The target is a plant O-methyltransferase dimerisation domain-containing protein from Acacia crassicarpa, with the sequence: MALDSKDAHRLNDEEQDLYGLSAMLQCCSQVYCAVLKASLELNLFEIIAKEGGRYVSASEVASKLPSSSQHKDLASRIDRLLRLLASHSLLKCSVREKDDGVSERLYAVSPVGNYFVGGDNNGGLMTLFSSFSCHKALMDAWMNFKVAIIEEDTDLFKRRERSNMEQHF

The starting design is a helical minibinder of 78 residues: GLDEAVEALYRVLQEAEDNGFDPAVIFNVRQIIRFIREGIGEEEREEAETFVRRLIRFIRRATRLVRRRRRRRGFRRR

Predicted structure:
């Protein structure tokens, strides 16, 4: 059974759309950086790790955040972060079926994710590495990286010095 | 001091690159070194030195692991 010309055109258009989707995903690397940074600031790996390998829900994780952070959408926003971390293998994910038949995602820290739990694997080295990697000055330099390539001599990071005379007023 | 630690990190990083570390790690660490040399203030130098020395130890261990795995697999480096 041979494809007709309409089916061949449709398959080619679908292939081009798959290339387009892949190209779109290449533009999303900043999302992971932001999610990892936020996850570290919210202490999510530590919260989950304290459960000792038990799989926990986003609602359970959200409930451990400070009371000042609590609001009606917190658990669903936390679940979005945890799903992305799981898609990058920093968390393990399983699914439980609740009594009403609704599925719920549960999470545990993966071996790679454990490197982001403070003090347990390497004295917090990966947290420090992430903190330096996400530092505003470094991110600004990356966003201006053409200069580092094209210009022979650059001062991408030099701190501005203030005149002592200006400071005496 | 921090300057001596940074010099050591450059050497450790070169060895890691020679043993096939991911280019993103190499790029990132090279930019962190530039930031430390050019962009941090005096108040940050002690924390930076602690970080650099911890990173050196980790990269050395990772490099030895990668080298051993290549030898066991018969990989010849050129």

Its second helix lays F27, V29, Q31, I32, R34, F35, I36 and E38 against a largely hydrophobic target surface that includes F129, F132, L138, W142 and F157, while N28 hydrogen-bonds to the target's S133. From the third helix, F51, R54 and F58 gather around the target's L125. Residues numbered above 78 always belong to the target, and all mutations are in the binder. Every structure and binding outcome here is a prediction, with no experimental measurement behind it.

What does Q31M do to a second-helix glutamine that rests against the target's W142? Predicted affinity increases. The methionine reaches L138, A141, F145 and L156 as well as W142, and the binder's E47 and A48 pick up contacts with L128 and F132. This hydrophobic pocket probably suits a flexible, nonpolar chain better than a polar amide. Q31M becomes the best design so far.

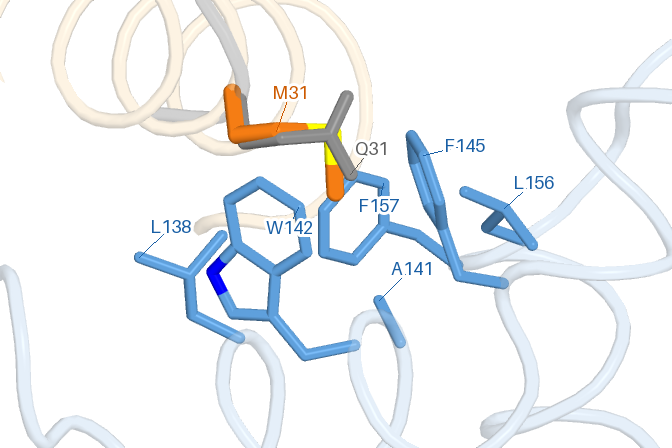
Q31M is shown with the old side chain in gray, the new one in orange, and target residues L138, A141, W142, F145, L156 and F157 in blue. Here and below, any dashes link polar atoms that lie close in one sampled model; the text goes by what most predictions agree on, which may be fewer bonds.

How does the design respond to N28I/G39S? N28 hydrogen-bonds to S133, while G39 only grazes F157 and R160. Predicted affinity decreases sharply. I28 leans on W142 instead, S39 hardly reaches F157, and M31 loses F145. Giving up the hydrogen bond is a plausible cause, though the serine may share the blame.

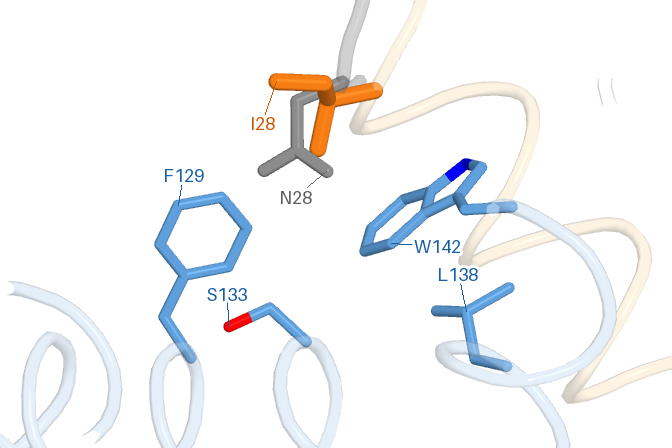
N28I is shown near the target's F129, S133, L138 and W142.

What happens with I36K, where the second-helix isoleucine lies against F132? There is a large decrease in predicted affinity. Lysine still touches F132, but E47 and A48 lose their new contacts. A charged group is probably costly to bury beside this nonpolar ring.

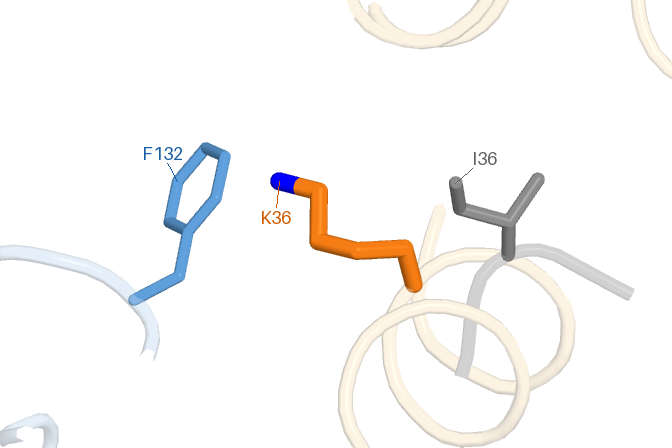
I36K is shown beside the target's F132.

How does F27M/E38Y fare, replacing a ring that sits on W142 and F145 and a glutamate that meets F157? Predicted affinity is essentially unchanged. M27 keeps both aromatic partners, whereas Y38 merely brushes F157, K158 and E161. The binder's R34 loses a hydrogen bond to the T154 backbone at no evident net cost. The best design so far still carries Q31M alone.

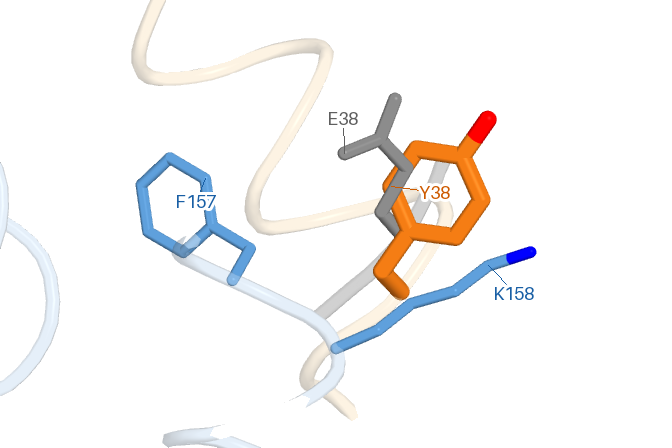
E38Y is shown with the target's F157 and K158.

What about F35H, at a second-helix phenylalanine nestled among F132, H135, A137 and F157? Predicted affinity falls steeply. Histidine trades those partners for L138, and the contacts of R34, E47 and A48 suffer too. The smaller, more polar ring seems a poor filling for this mostly hydrophobic hollow.

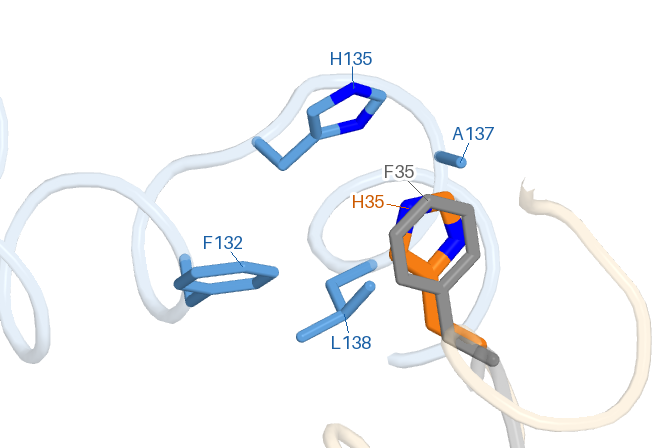
F35H is shown among the target's F132, H135, A137 and L138.

What follows from N28D/F35Y, which alters both the hydrogen-bond partner of S133 and that same nestled ring? The variant shows a large decrease in predicted affinity. It has no reliably modelled binding position, so new contacts cannot be read. A charge at 28 or an added hydroxyl at 35 could each be hard to bury, and their effects cannot be separated.

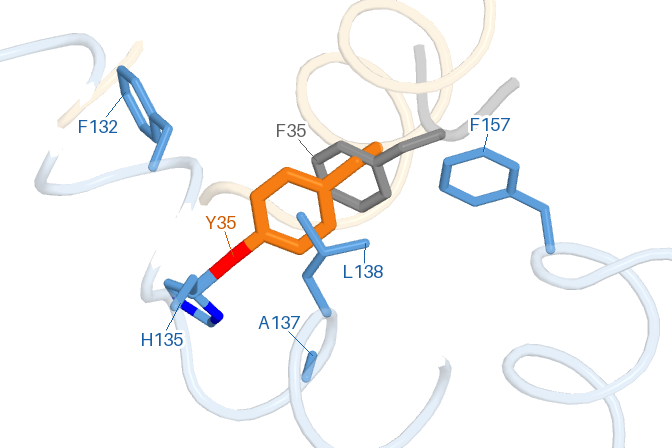
F35Y is shown with the target's F132, H135, A137, L138 and F157.

Where does R34H/F58V lead? R34 hydrogen-bonds to the backbone of the target's loop residue T154, and F58, on the third helix, covers L125 and M126. Predicted affinity decreases greatly. The binder shifts, H34 rests on L156 without the hydrogen bond, V58 scarcely reaches L125, and F35 loses F157. Shortening both side chains probably loosens two separate parts of the interface.

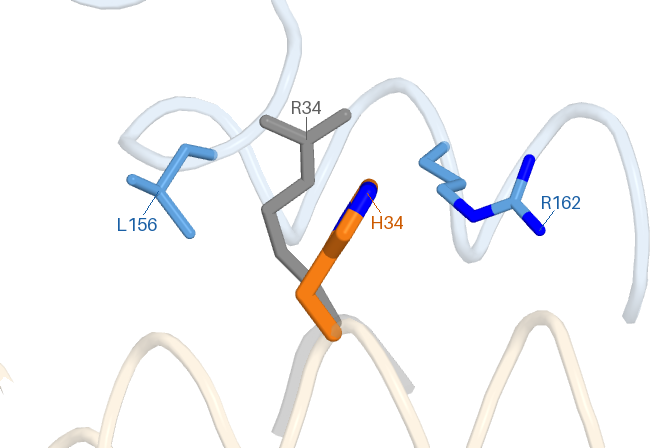
R34H is shown with the target's L156 and R162.

What is the effect of F27L on the position that touches W142 and F145? Predicted affinity decreases. The binder moves, and leucine ends up against F157, while F35 loses that residue and R34 loses its hydrogen bond. Since methionine kept the original partners, leucine's shorter, branched shape is a likelier problem than the loss of a ring.

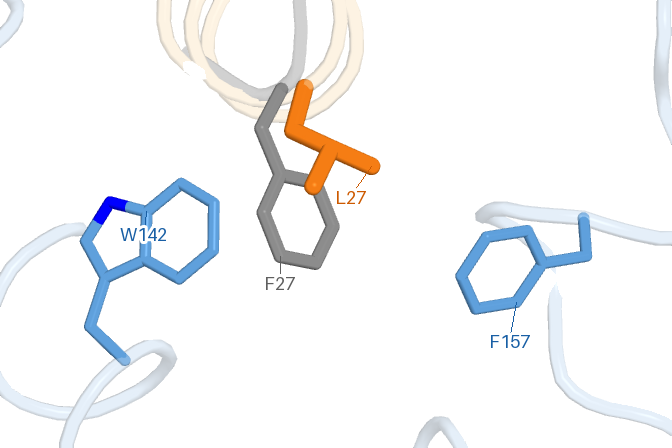
F27L is shown with the target's W142 and F157.

How does F27K/R34Y turn out, changing that same contact with W142 and F145 along with the arginine bonded to T154? A steep drop in predicted affinity follows. No dependable placement on the target emerges. Lysine may sit badly against the aromatic pair, and tyrosine may fail to replace arginine's backbone bond, but neither mutation is seen alone.

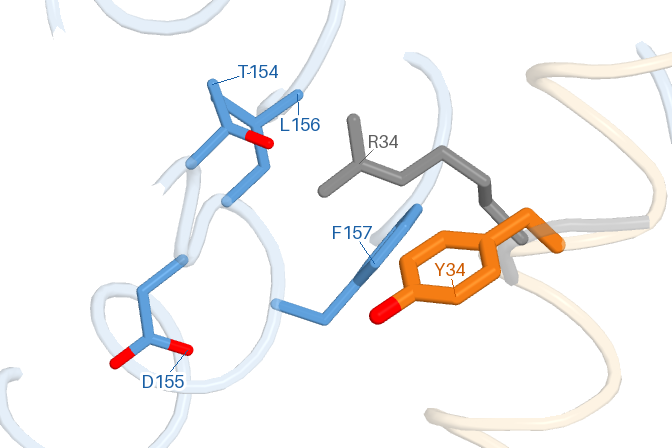
R34Y is shown with the target's T154, D155, L156 and F157.

What comes of M31T/R54K? M31 fills the pocket around W142, and the third helix's R54 hydrogen-bonds to the G123 backbone. Predicted affinity holds about level. Lysine preserves that bond, and threonine touches L138, W142 and F157 while giving up A141, F145 and L156. The contacts do not explain why this costs so little, but methionine is apparently not the only workable occupant. Neither mutation is kept.

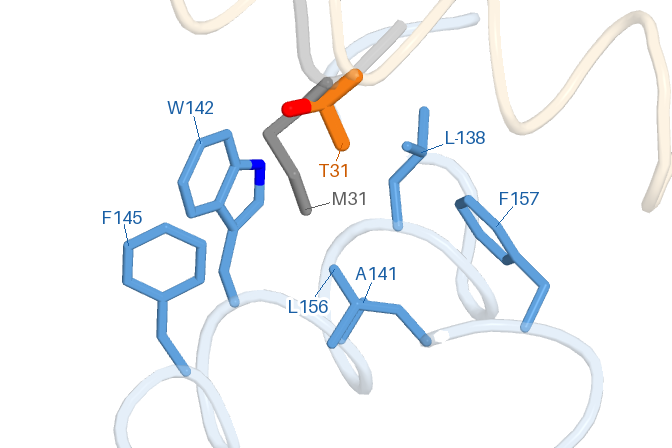
M31T is shown among the target's L138, A141, W142, F145, L156 and F157.

What does R11E/I36F bring? R11, on the first helix, has no lasting contact with the target, and I36 lies against F132. Predicted affinity increases. E11 also stays clear of the target, while F36 meets F132, which I32 and F35 now release. Ring-against-ring packing is a reasonable explanation, consistent with lysine's poor showing here, although the charge reversal at 11 may contribute. Both mutations join Q31M in the best design so far.

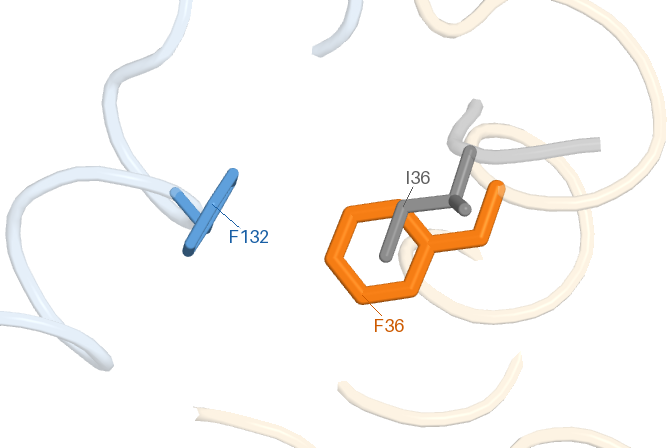
I36F is shown beside the target's F132.

How does the design take R34E/L65A? R34 bonds to the T154 backbone and lies along L156 and F157, whereas L65, on the third helix, makes no steady target contact. Predicted affinity goes down. E34 retains only F157, and A65 remains away from the target. The binder's E44 also loses a hydrogen bond to H135, and E47 leaves L128 and F132. Glutamate cannot donate a bond as arginine does, which may matter, though A65 could also weaken the binder's fold.

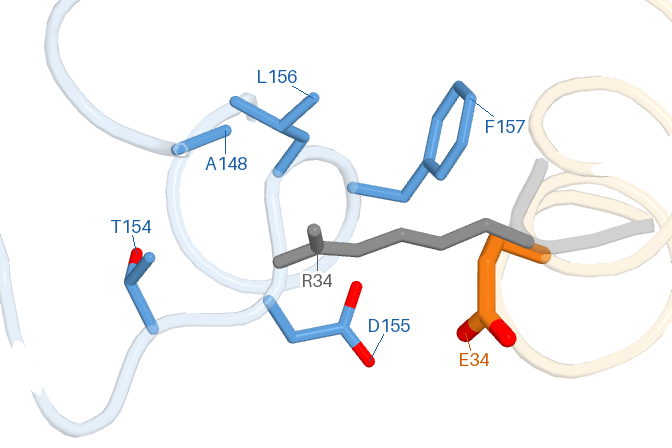
R34E is shown with the target's A148, T154, D155, L156 and F157.

What about E38D, shortening a glutamate that now only skims F157? Predicted affinity stays much the same. Aspartate lightly brushes F157 and K158. As with the earlier tyrosine, this peripheral position seems to contribute little, and E38 stays.

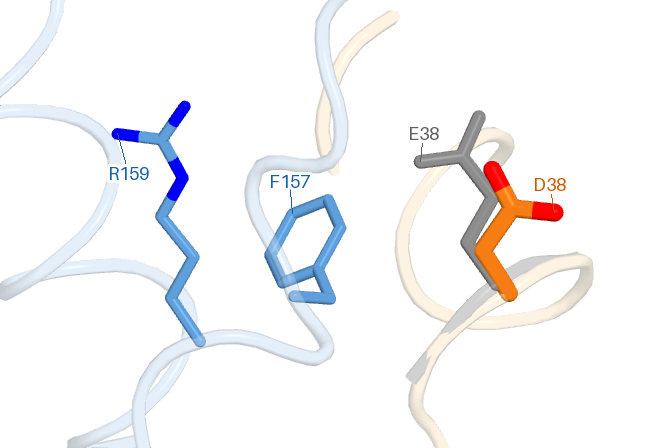
E38D is shown with the target's F157 and R159.

What does F27M do by itself at the contact with W142 and F145? Again, predicted affinity shows no real change. Methionine keeps both partners, and added contacts elsewhere, including M31 with F157 and a backbone hydrogen bond from I40 to R159, bring no clear benefit. A long, flexible, nonpolar chain can apparently stand in for the ring. F27 is retained.

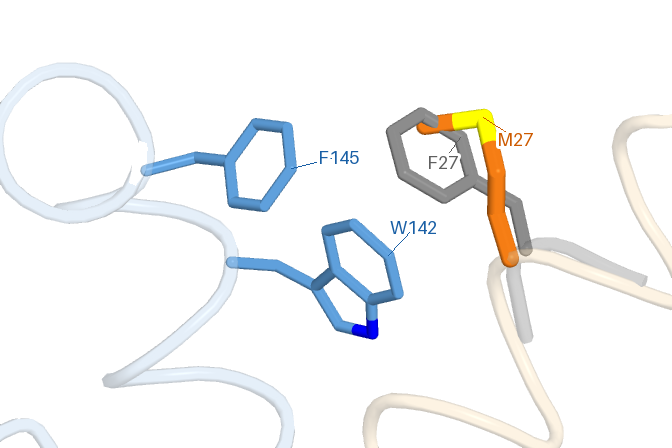
F27M is shown against the target's W142 and F145.

What results from M31F/F35L? M31 touches A141, W142, F145 and L156, and F35 touches H135, A137, L138 and F157. The variant's predicted affinity decreases. F31 exchanges A141 for L138, while L35 keeps H135 and F157 but loses A137 and L138. Leucine may underfill its hollow, or the rigid ring at 31 may fit less comfortably than methionine.

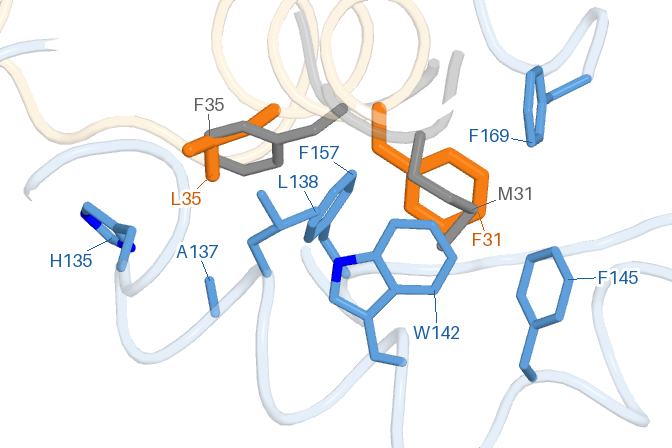
M31F/F35L is shown among the target's H135, A137, L138, W142, F145 and F157.

The best design overall is R11E/Q31M/I36F, with a confidently modelled interface and a large increase in predicted affinity over the start: GLDEAVEALYEVLQEAEDNGFDPAVIFNVRMIIRFFREGIGEEEREEAETFVRRLIRFIRRATRLVRRRRRRRGFRRR

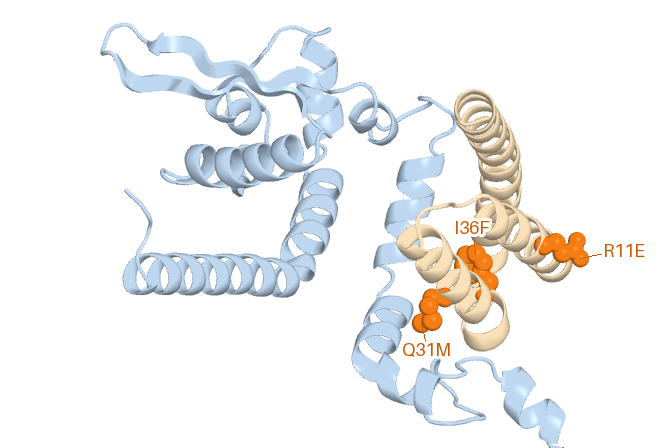
The final complex is shown with the target in pale blue, the binder in pale orange, and the side chains that differ from the start as orange spheres.

For this target, the predictions favor a hydrophobic face on the binder's second helix. That means phenylalanine or methionine at 27 against W142 and F145, methionine at 31 in the adjoining pocket (threonine also appears tolerated), phenylalanine at 35 against H135, A137, L138 and F157, and probably phenylalanine at 36 against F132. V29 and I32 cover F129, and the third helix adds F51 and F58 around L125.

The favored designs also keep polar links: N28 to S133, R34 to the T154 backbone, arginine or lysine at 54 to G123, and, in the final model, E44 to H135 and R160. Position 38 looks permissive. The clearest things to avoid are lysine at 36, histidine at 35 and leucine at 27. Replacing N28, R34 or F58 also looks risky, although those positions only ever change alongside another.